The target is methylated-DNA--protein-cysteine methyltransferase, a DNA repair protein, from Halodesulfurarchaeum formicicum. The site is a largely acidic surface of helices and loops, with a few hydrophobic side chains among the carboxylates.

Target sequence: MPGAGIYARKVASLDRFVQIGVANRRVISLSVPETPDPSAKADHEILDWIEGYLDGEYTDVTEIDVGLTVPTDQRAVLERVREIPYGEQFPLDRLVAHTPGLDPAEEADLETARTALAENPVPILIPDHRVTDSDGNAPPAIRRTLRRIEGLD

The starting binder, a 123-residue nanobody: QVQLQESGGGLVQAGGSLRLSCAASERKFSLLPVGWFRQAPGREREFLAQISAFNDRTYYAESVKDRTTISRDNAKNTVYLEMNNLNADDTGIYFCAASRKGRATRPEEYDYWGQGTQVTVSS

Residues are numbered sequentially along each chain, not by an antibody scheme. Structures and outcomes alike are computed, with each change judged from a predicted interface rather than measured. Every design modifies the baseline, the best sequence so far.

## Design 1: L31F+F54R+Y112V

Modeling suggests that L31F+F54R+Y112V costs the binder much of its affinity. In the baseline, L31 in CDR1 rests against target D48 and Y58, F54 in CDR2 nestles among target M1, E45, W49, E63 and I64, and Y112 in CDR3 grazes target E57. The variant cannot be placed reliably. Putting a charge in the partly hydrophobic surroundings of F54 is a plausible cause, though not an isolated one.

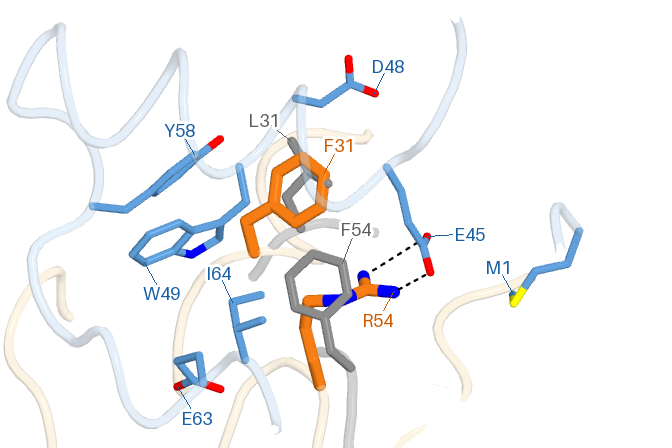
F54R and L31F near target M1, D48, W49 and Y58, with old side chains gray, new ones orange and target residues blue. Dashes in these pictures mark polar contacts in a single prediction; the discussion ignores those that don't recur across predictions.

## Design 2: R100P

With R100P introduced, predicted affinity rises, and this becomes the baseline. The CDR3 arginine lies against target E57 and shares a backbone hydrogen bond with target T59. Proline gives up that bond but contacts both E57 and Y58. Its rigid ring may suit the aromatic surface and steady the loop.

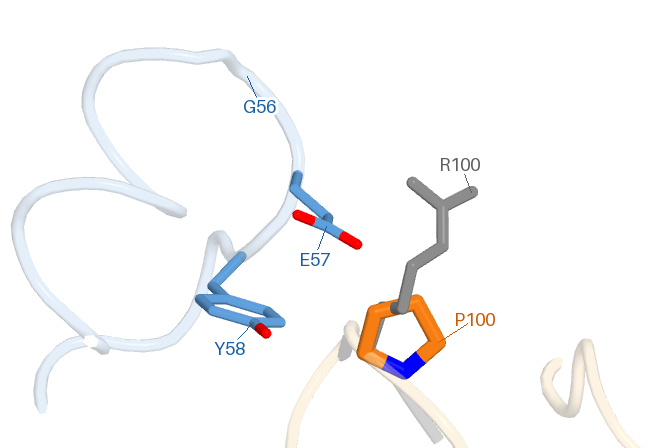
R100P beside target G56, E57 and Y58.

## Design 3: L31I+N55Y+S99T

The L31I+N55Y+S99T design is predicted to bind more strongly than the baseline, and replaces it. In CDR2, N55 hydrogen-bonds to target D65 and the backbone of T62 and E63. Tyrosine instead spreads across target M1, R25, I64 and D65, bonding to the backbone of R25 and D65, while several binder contacts with E63 disappear. Binder I31 keeps leucine's partners and position 99 has no stable contact, so tyrosine is the likeliest contributor, although untested alone.

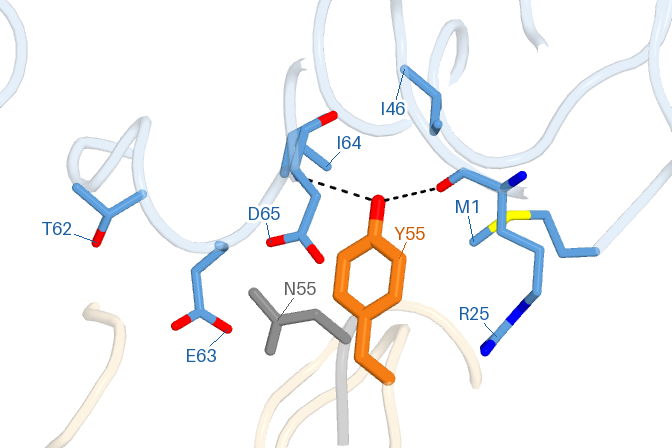
N55Y among target M1, R25, T62, E63, I64 and D65.

## Design 4: D111L

With D111L installed, the nanobody is expected to be about an equivalent binder, and the baseline stays. Neither side chain at this CDR3 position holds on to the target, which probably explains the indifference.

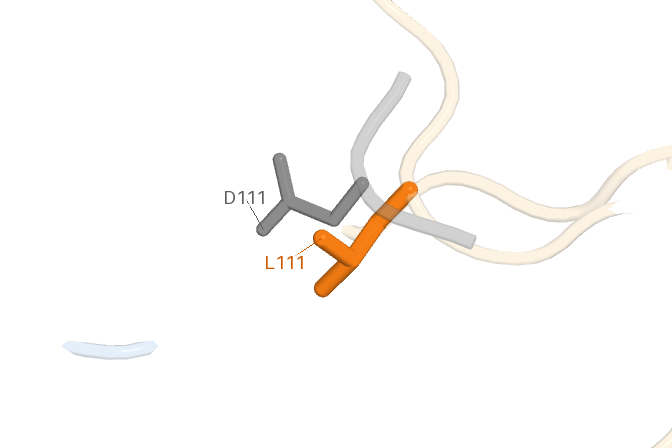
D111L, with no target residue close enough to draw.

## Design 5: S30H+P33I+G102S+R103G

Modeling suggests that the binder gains affinity upon S30H+P33I+G102S+R103G, and all four are carried forward. Two glancing contacts become hydrogen bonds with packing: H30 in CDR1 bonds to target E45, and S102 in CDR3 to target D60. Binder I33, like proline, only brushes target E63, and G103 loses arginine's faint contacts. Target Y58 gains a backbone hydrogen bond from binder I31 but loses its packing with L32. Donors facing carboxylates could explain the gain, but no substitution is isolated.

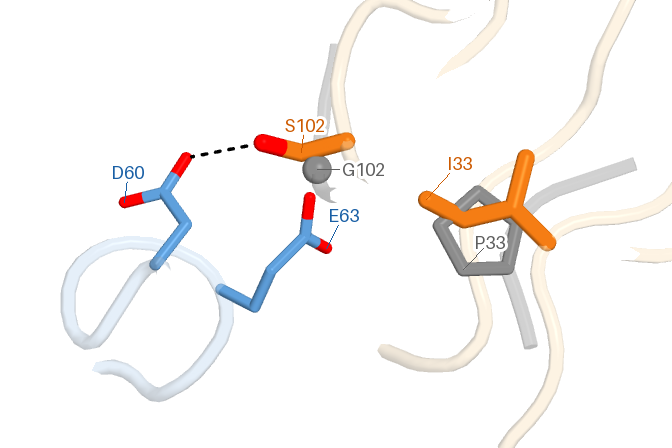
G102S and P33I near target D60 and E63.

## Design 6: H30R+I31L+Y55N+T99S

With H30R+I31L+Y55N+T99S introduced, computed affinity falls, so the baseline stands. Binder R30 forms a salt bridge with target E45, while the other substitutions undo design 3. N55 returns to the backbone of target T62 and E63, and losing tyrosine's broad packing may outweigh the new charge pair.

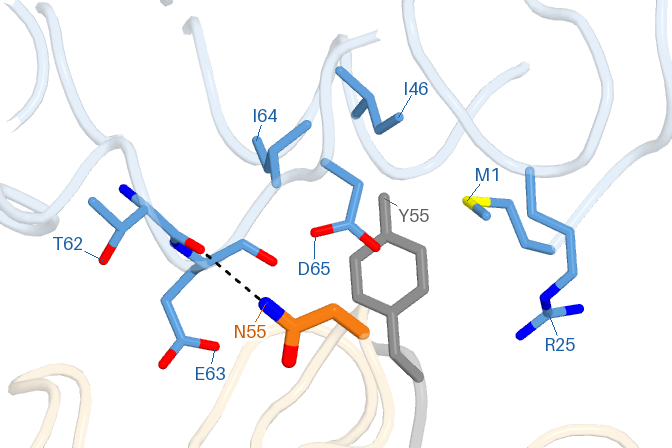
Y55N among target M1, R25, T62, E63, I64 and D65.

## Design 7: H30E

The H30E design is predicted to bind more weakly than the baseline and is dropped. Histidine's hydrogen bond to target E45 gives way to two neighboring carboxylates, which probably repel each other.

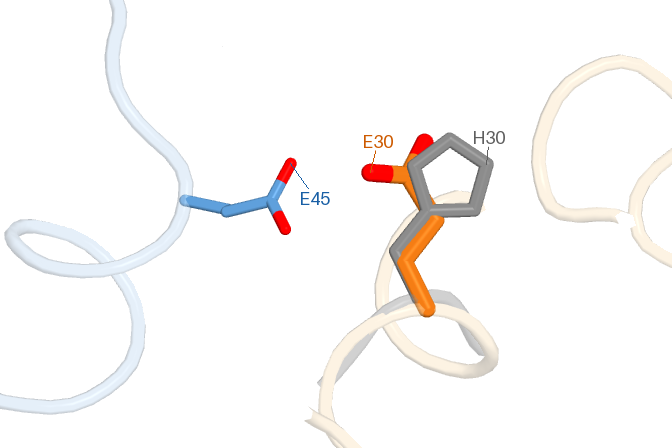
H30E beside target E45.

## Design 8: I31M+P100D+Y112L

With I31M+P100D+Y112L installed, the nanobody is expected to be a far inferior binder, and is set aside. M31 reaches target W49 but loses E45 and the backbone bond to Y58. D100 trades packing on target E57 and Y58 for a hydrogen bond to T59, and L112 makes no lasting contact. Binder R27 also loses its salt bridges to target D43 and D48, and H30 its bond to E45, suggesting that CDR1 is unseated.

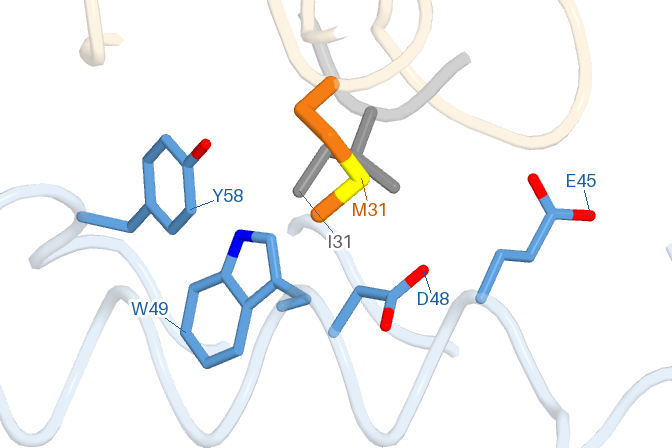
I31M among target E45, D48, W49 and Y58.

## Design 9: K28E+H30N+F54L

Modeling suggests a large loss of affinity upon K28E+H30N+F54L, leaving the baseline unchanged. Beforehand, binder K28 pairs with target E57, H30 bonds to E45, and F54 sits among M1, E45, I46, W49 and I64. No trustworthy arrangement emerges afterward, so repulsion from E57 and poorer filling by leucine remain conjectures.

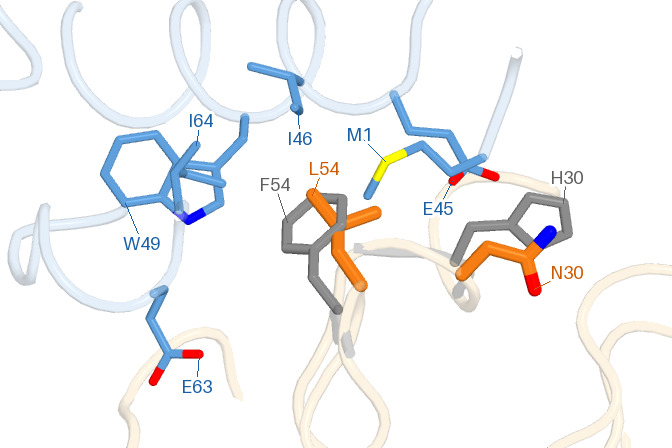
F54L and H30N, laid onto the earlier design's pose, near target M1, E45, I46, W49 and I64.

## Design 10: I33L+F54S+Y55G+P100Q

With I33L+F54S+Y55G+P100Q introduced, predicted affinity falls steeply, and none is kept. The binder gives up both aromatic rings at the CDR2 tip and the proline against target E57 and Y58, while position 33 has little contact to lose. The complex cannot be modeled with confidence, plausibly because so much packing surface is gone.

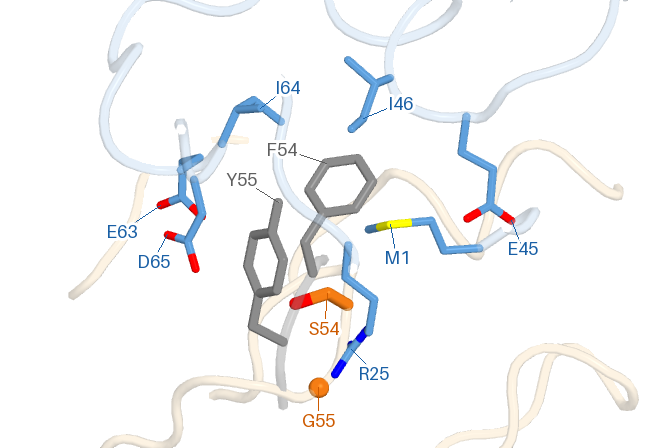
F54S and Y55G, laid onto the earlier design's pose, near target M1, R25, I46, I64 and D65.

## Design 11: R27Y+L32A+Y112N

The R27Y+L32A+Y112N design is computed to bind far more weakly than the baseline, which stays. In CDR1, tyrosine cannot replace arginine's salt bridges to target D43 and D48, and merely skims D48. A32 and N112 lose light contacts with target Y58 and E57. Binder H30 and I31 also lose interactions with target E45, so the damage seems to spread along the loop.

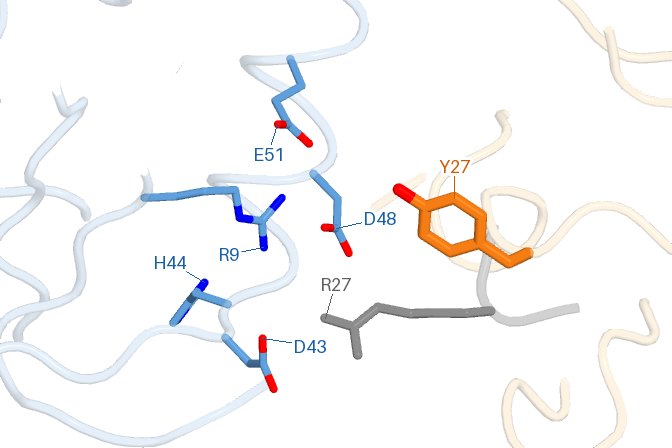
R27Y near target R9, D43, H44 and D48.

## Design 12: I33G

With I33G installed, the nanobody is predicted to be an inferior binder, so isoleucine remains. Its marginal contact with target E63 hardly explains this. Glycine's flexibility may loosen nearby structure, since binder I31 and S102 lose hydrogen bonds to target Y58 and D60, although new backbone bonds form elsewhere.

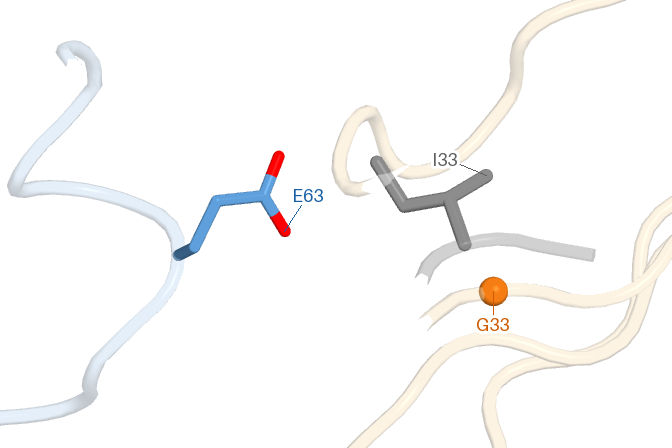
I33G beside target E63.

## Design 13: H30R+Y55N+P100K+S102G

Modeling suggests that affinity drops sharply upon H30R+Y55N+P100K+S102G, and the baseline holds. R30 pairs with target E45, and K100 keeps proline's partners. However, N55 lacks tyrosine's packing and G102 loses the hydrogen bond to target D60. Added positive charge apparently cannot compensate, even on an acidic surface.

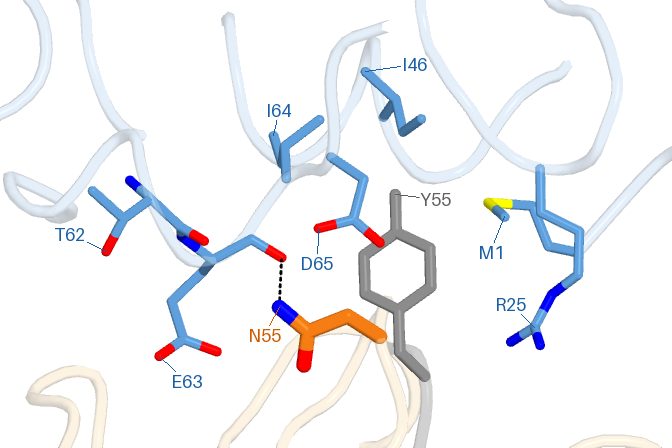
Y55N near target M1, R25, T62, E63, I64 and D65.

## Design 14: I33V+Y55I+S102T

With I33V+Y55I+S102T introduced, modeled affinity plunges, and the design is discarded. No dependable pose is available to explain it. Branched isoleucine can reproduce neither the flat ring nor the hydroxyl of binder Y55, a likely problem, but the milder changes facing target D60 and E63 may contribute.

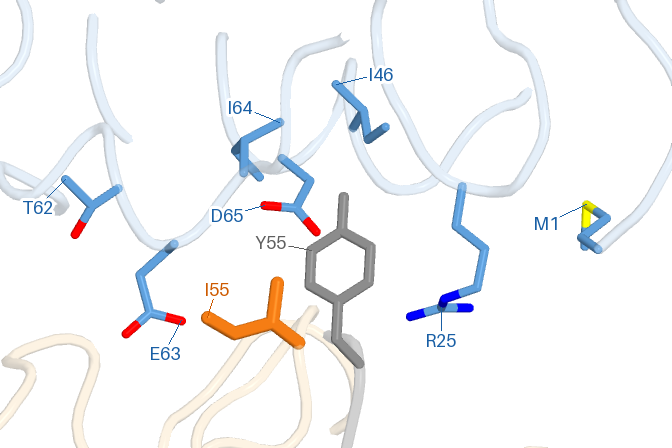
Y55I near target M1, R25, I64 and D65.

## Design 15: R27D

The R27D design is predicted to bind more weakly than the baseline and is not kept. The salt bridges to target D43 and D48 vanish, as does the bond from binder H30 to target E45. Arginine's pairing with the acids thus seems worth its closeness to the like-charged target R9.

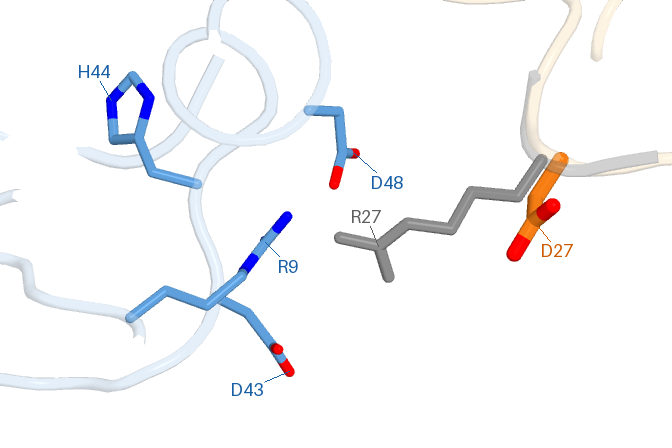
R27D near target R9, D43, H44 and D48.

## Design 16: S52T+F54Y+Y112N

With S52T+F54Y+Y112N installed, a much poorer binder is expected, and the baseline is retained. Binder S52 and Y112 only graze the target, whereas F54 is closely surrounded. An added hydroxyl may fit badly near target I46, W49 and I64, but with three substitutions and no reliable pose this is tentative.

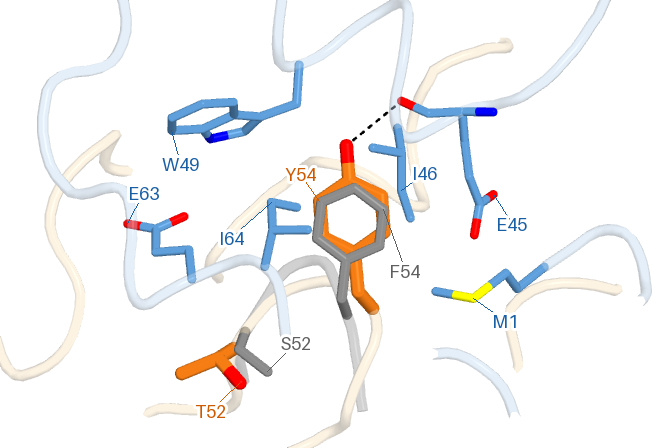
F54Y and S52T near target I46, W49, E63 and I64.

## Design 17: Y55K

Modeling suggests that the binder loses a great deal of affinity upon Y55K, so tyrosine stays. Lysine forms a salt bridge with target D65 and bonds to the T62 backbone, but abandons M1, R25 and I64. Binder R57 loses its own bridge to D65, and CDR1 loosens from target E45. This single substitution suggests that a charge pair cannot replace the ring's packing and hydrogen bonds.

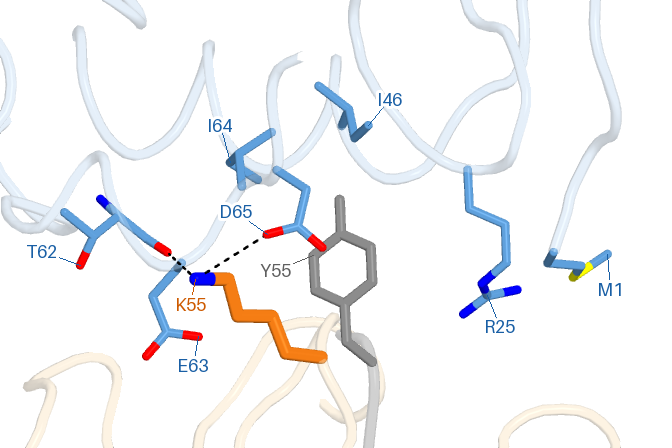
Y55K among target M1, R25, T62, I64 and D65.

## The resulting binder

The best overall is design 5, predicted to bind far better than the start. It carries S30H+L31I+P33I+N55Y+S99T+R100P+G102S+R103G.

Final sequence: QVQLQESGGGLVQAGGSLRLSCAASERKFHILIVGWFRQAPGREREFLAQISAFYDRTYYAESVKDRTTISRDNAKNTVYLEMNNLNADDTGIYFCAATPKSGATRPEEYDYWGQGTQVTVSS

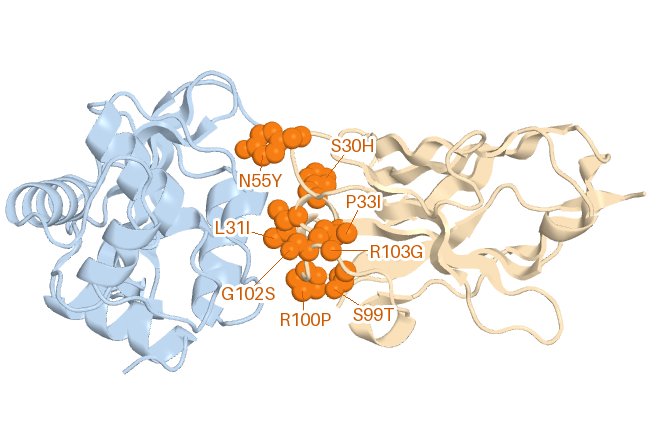
The final complex, with the target pale blue, the binder pale orange and side chains that differ from the start as orange spheres.

The predictions favor an aromatic pair in CDR2: F54 against target M1, I46, W49 and I64, and Y55 spanning M1, R25, I64 and D65. The case for Y55 is firmer, since F54 only changes in company. They also favor compact nonpolar packing on target Y58, from P100 and probably I31, and isoleucine over glycine at binder position 33.

Around this core, the favored binder meets target carboxylates with cations or hydrogen-bond donors: R27 for D43 and D48, K28 for E57, H30 for E45, R57 for D65 and S102 for D60. Of these, only R27 and H30 are tested singly. The predictions argue against acidic residues at those two positions, against replacing either aromatic ring, and against trading close packing for extra positive charge.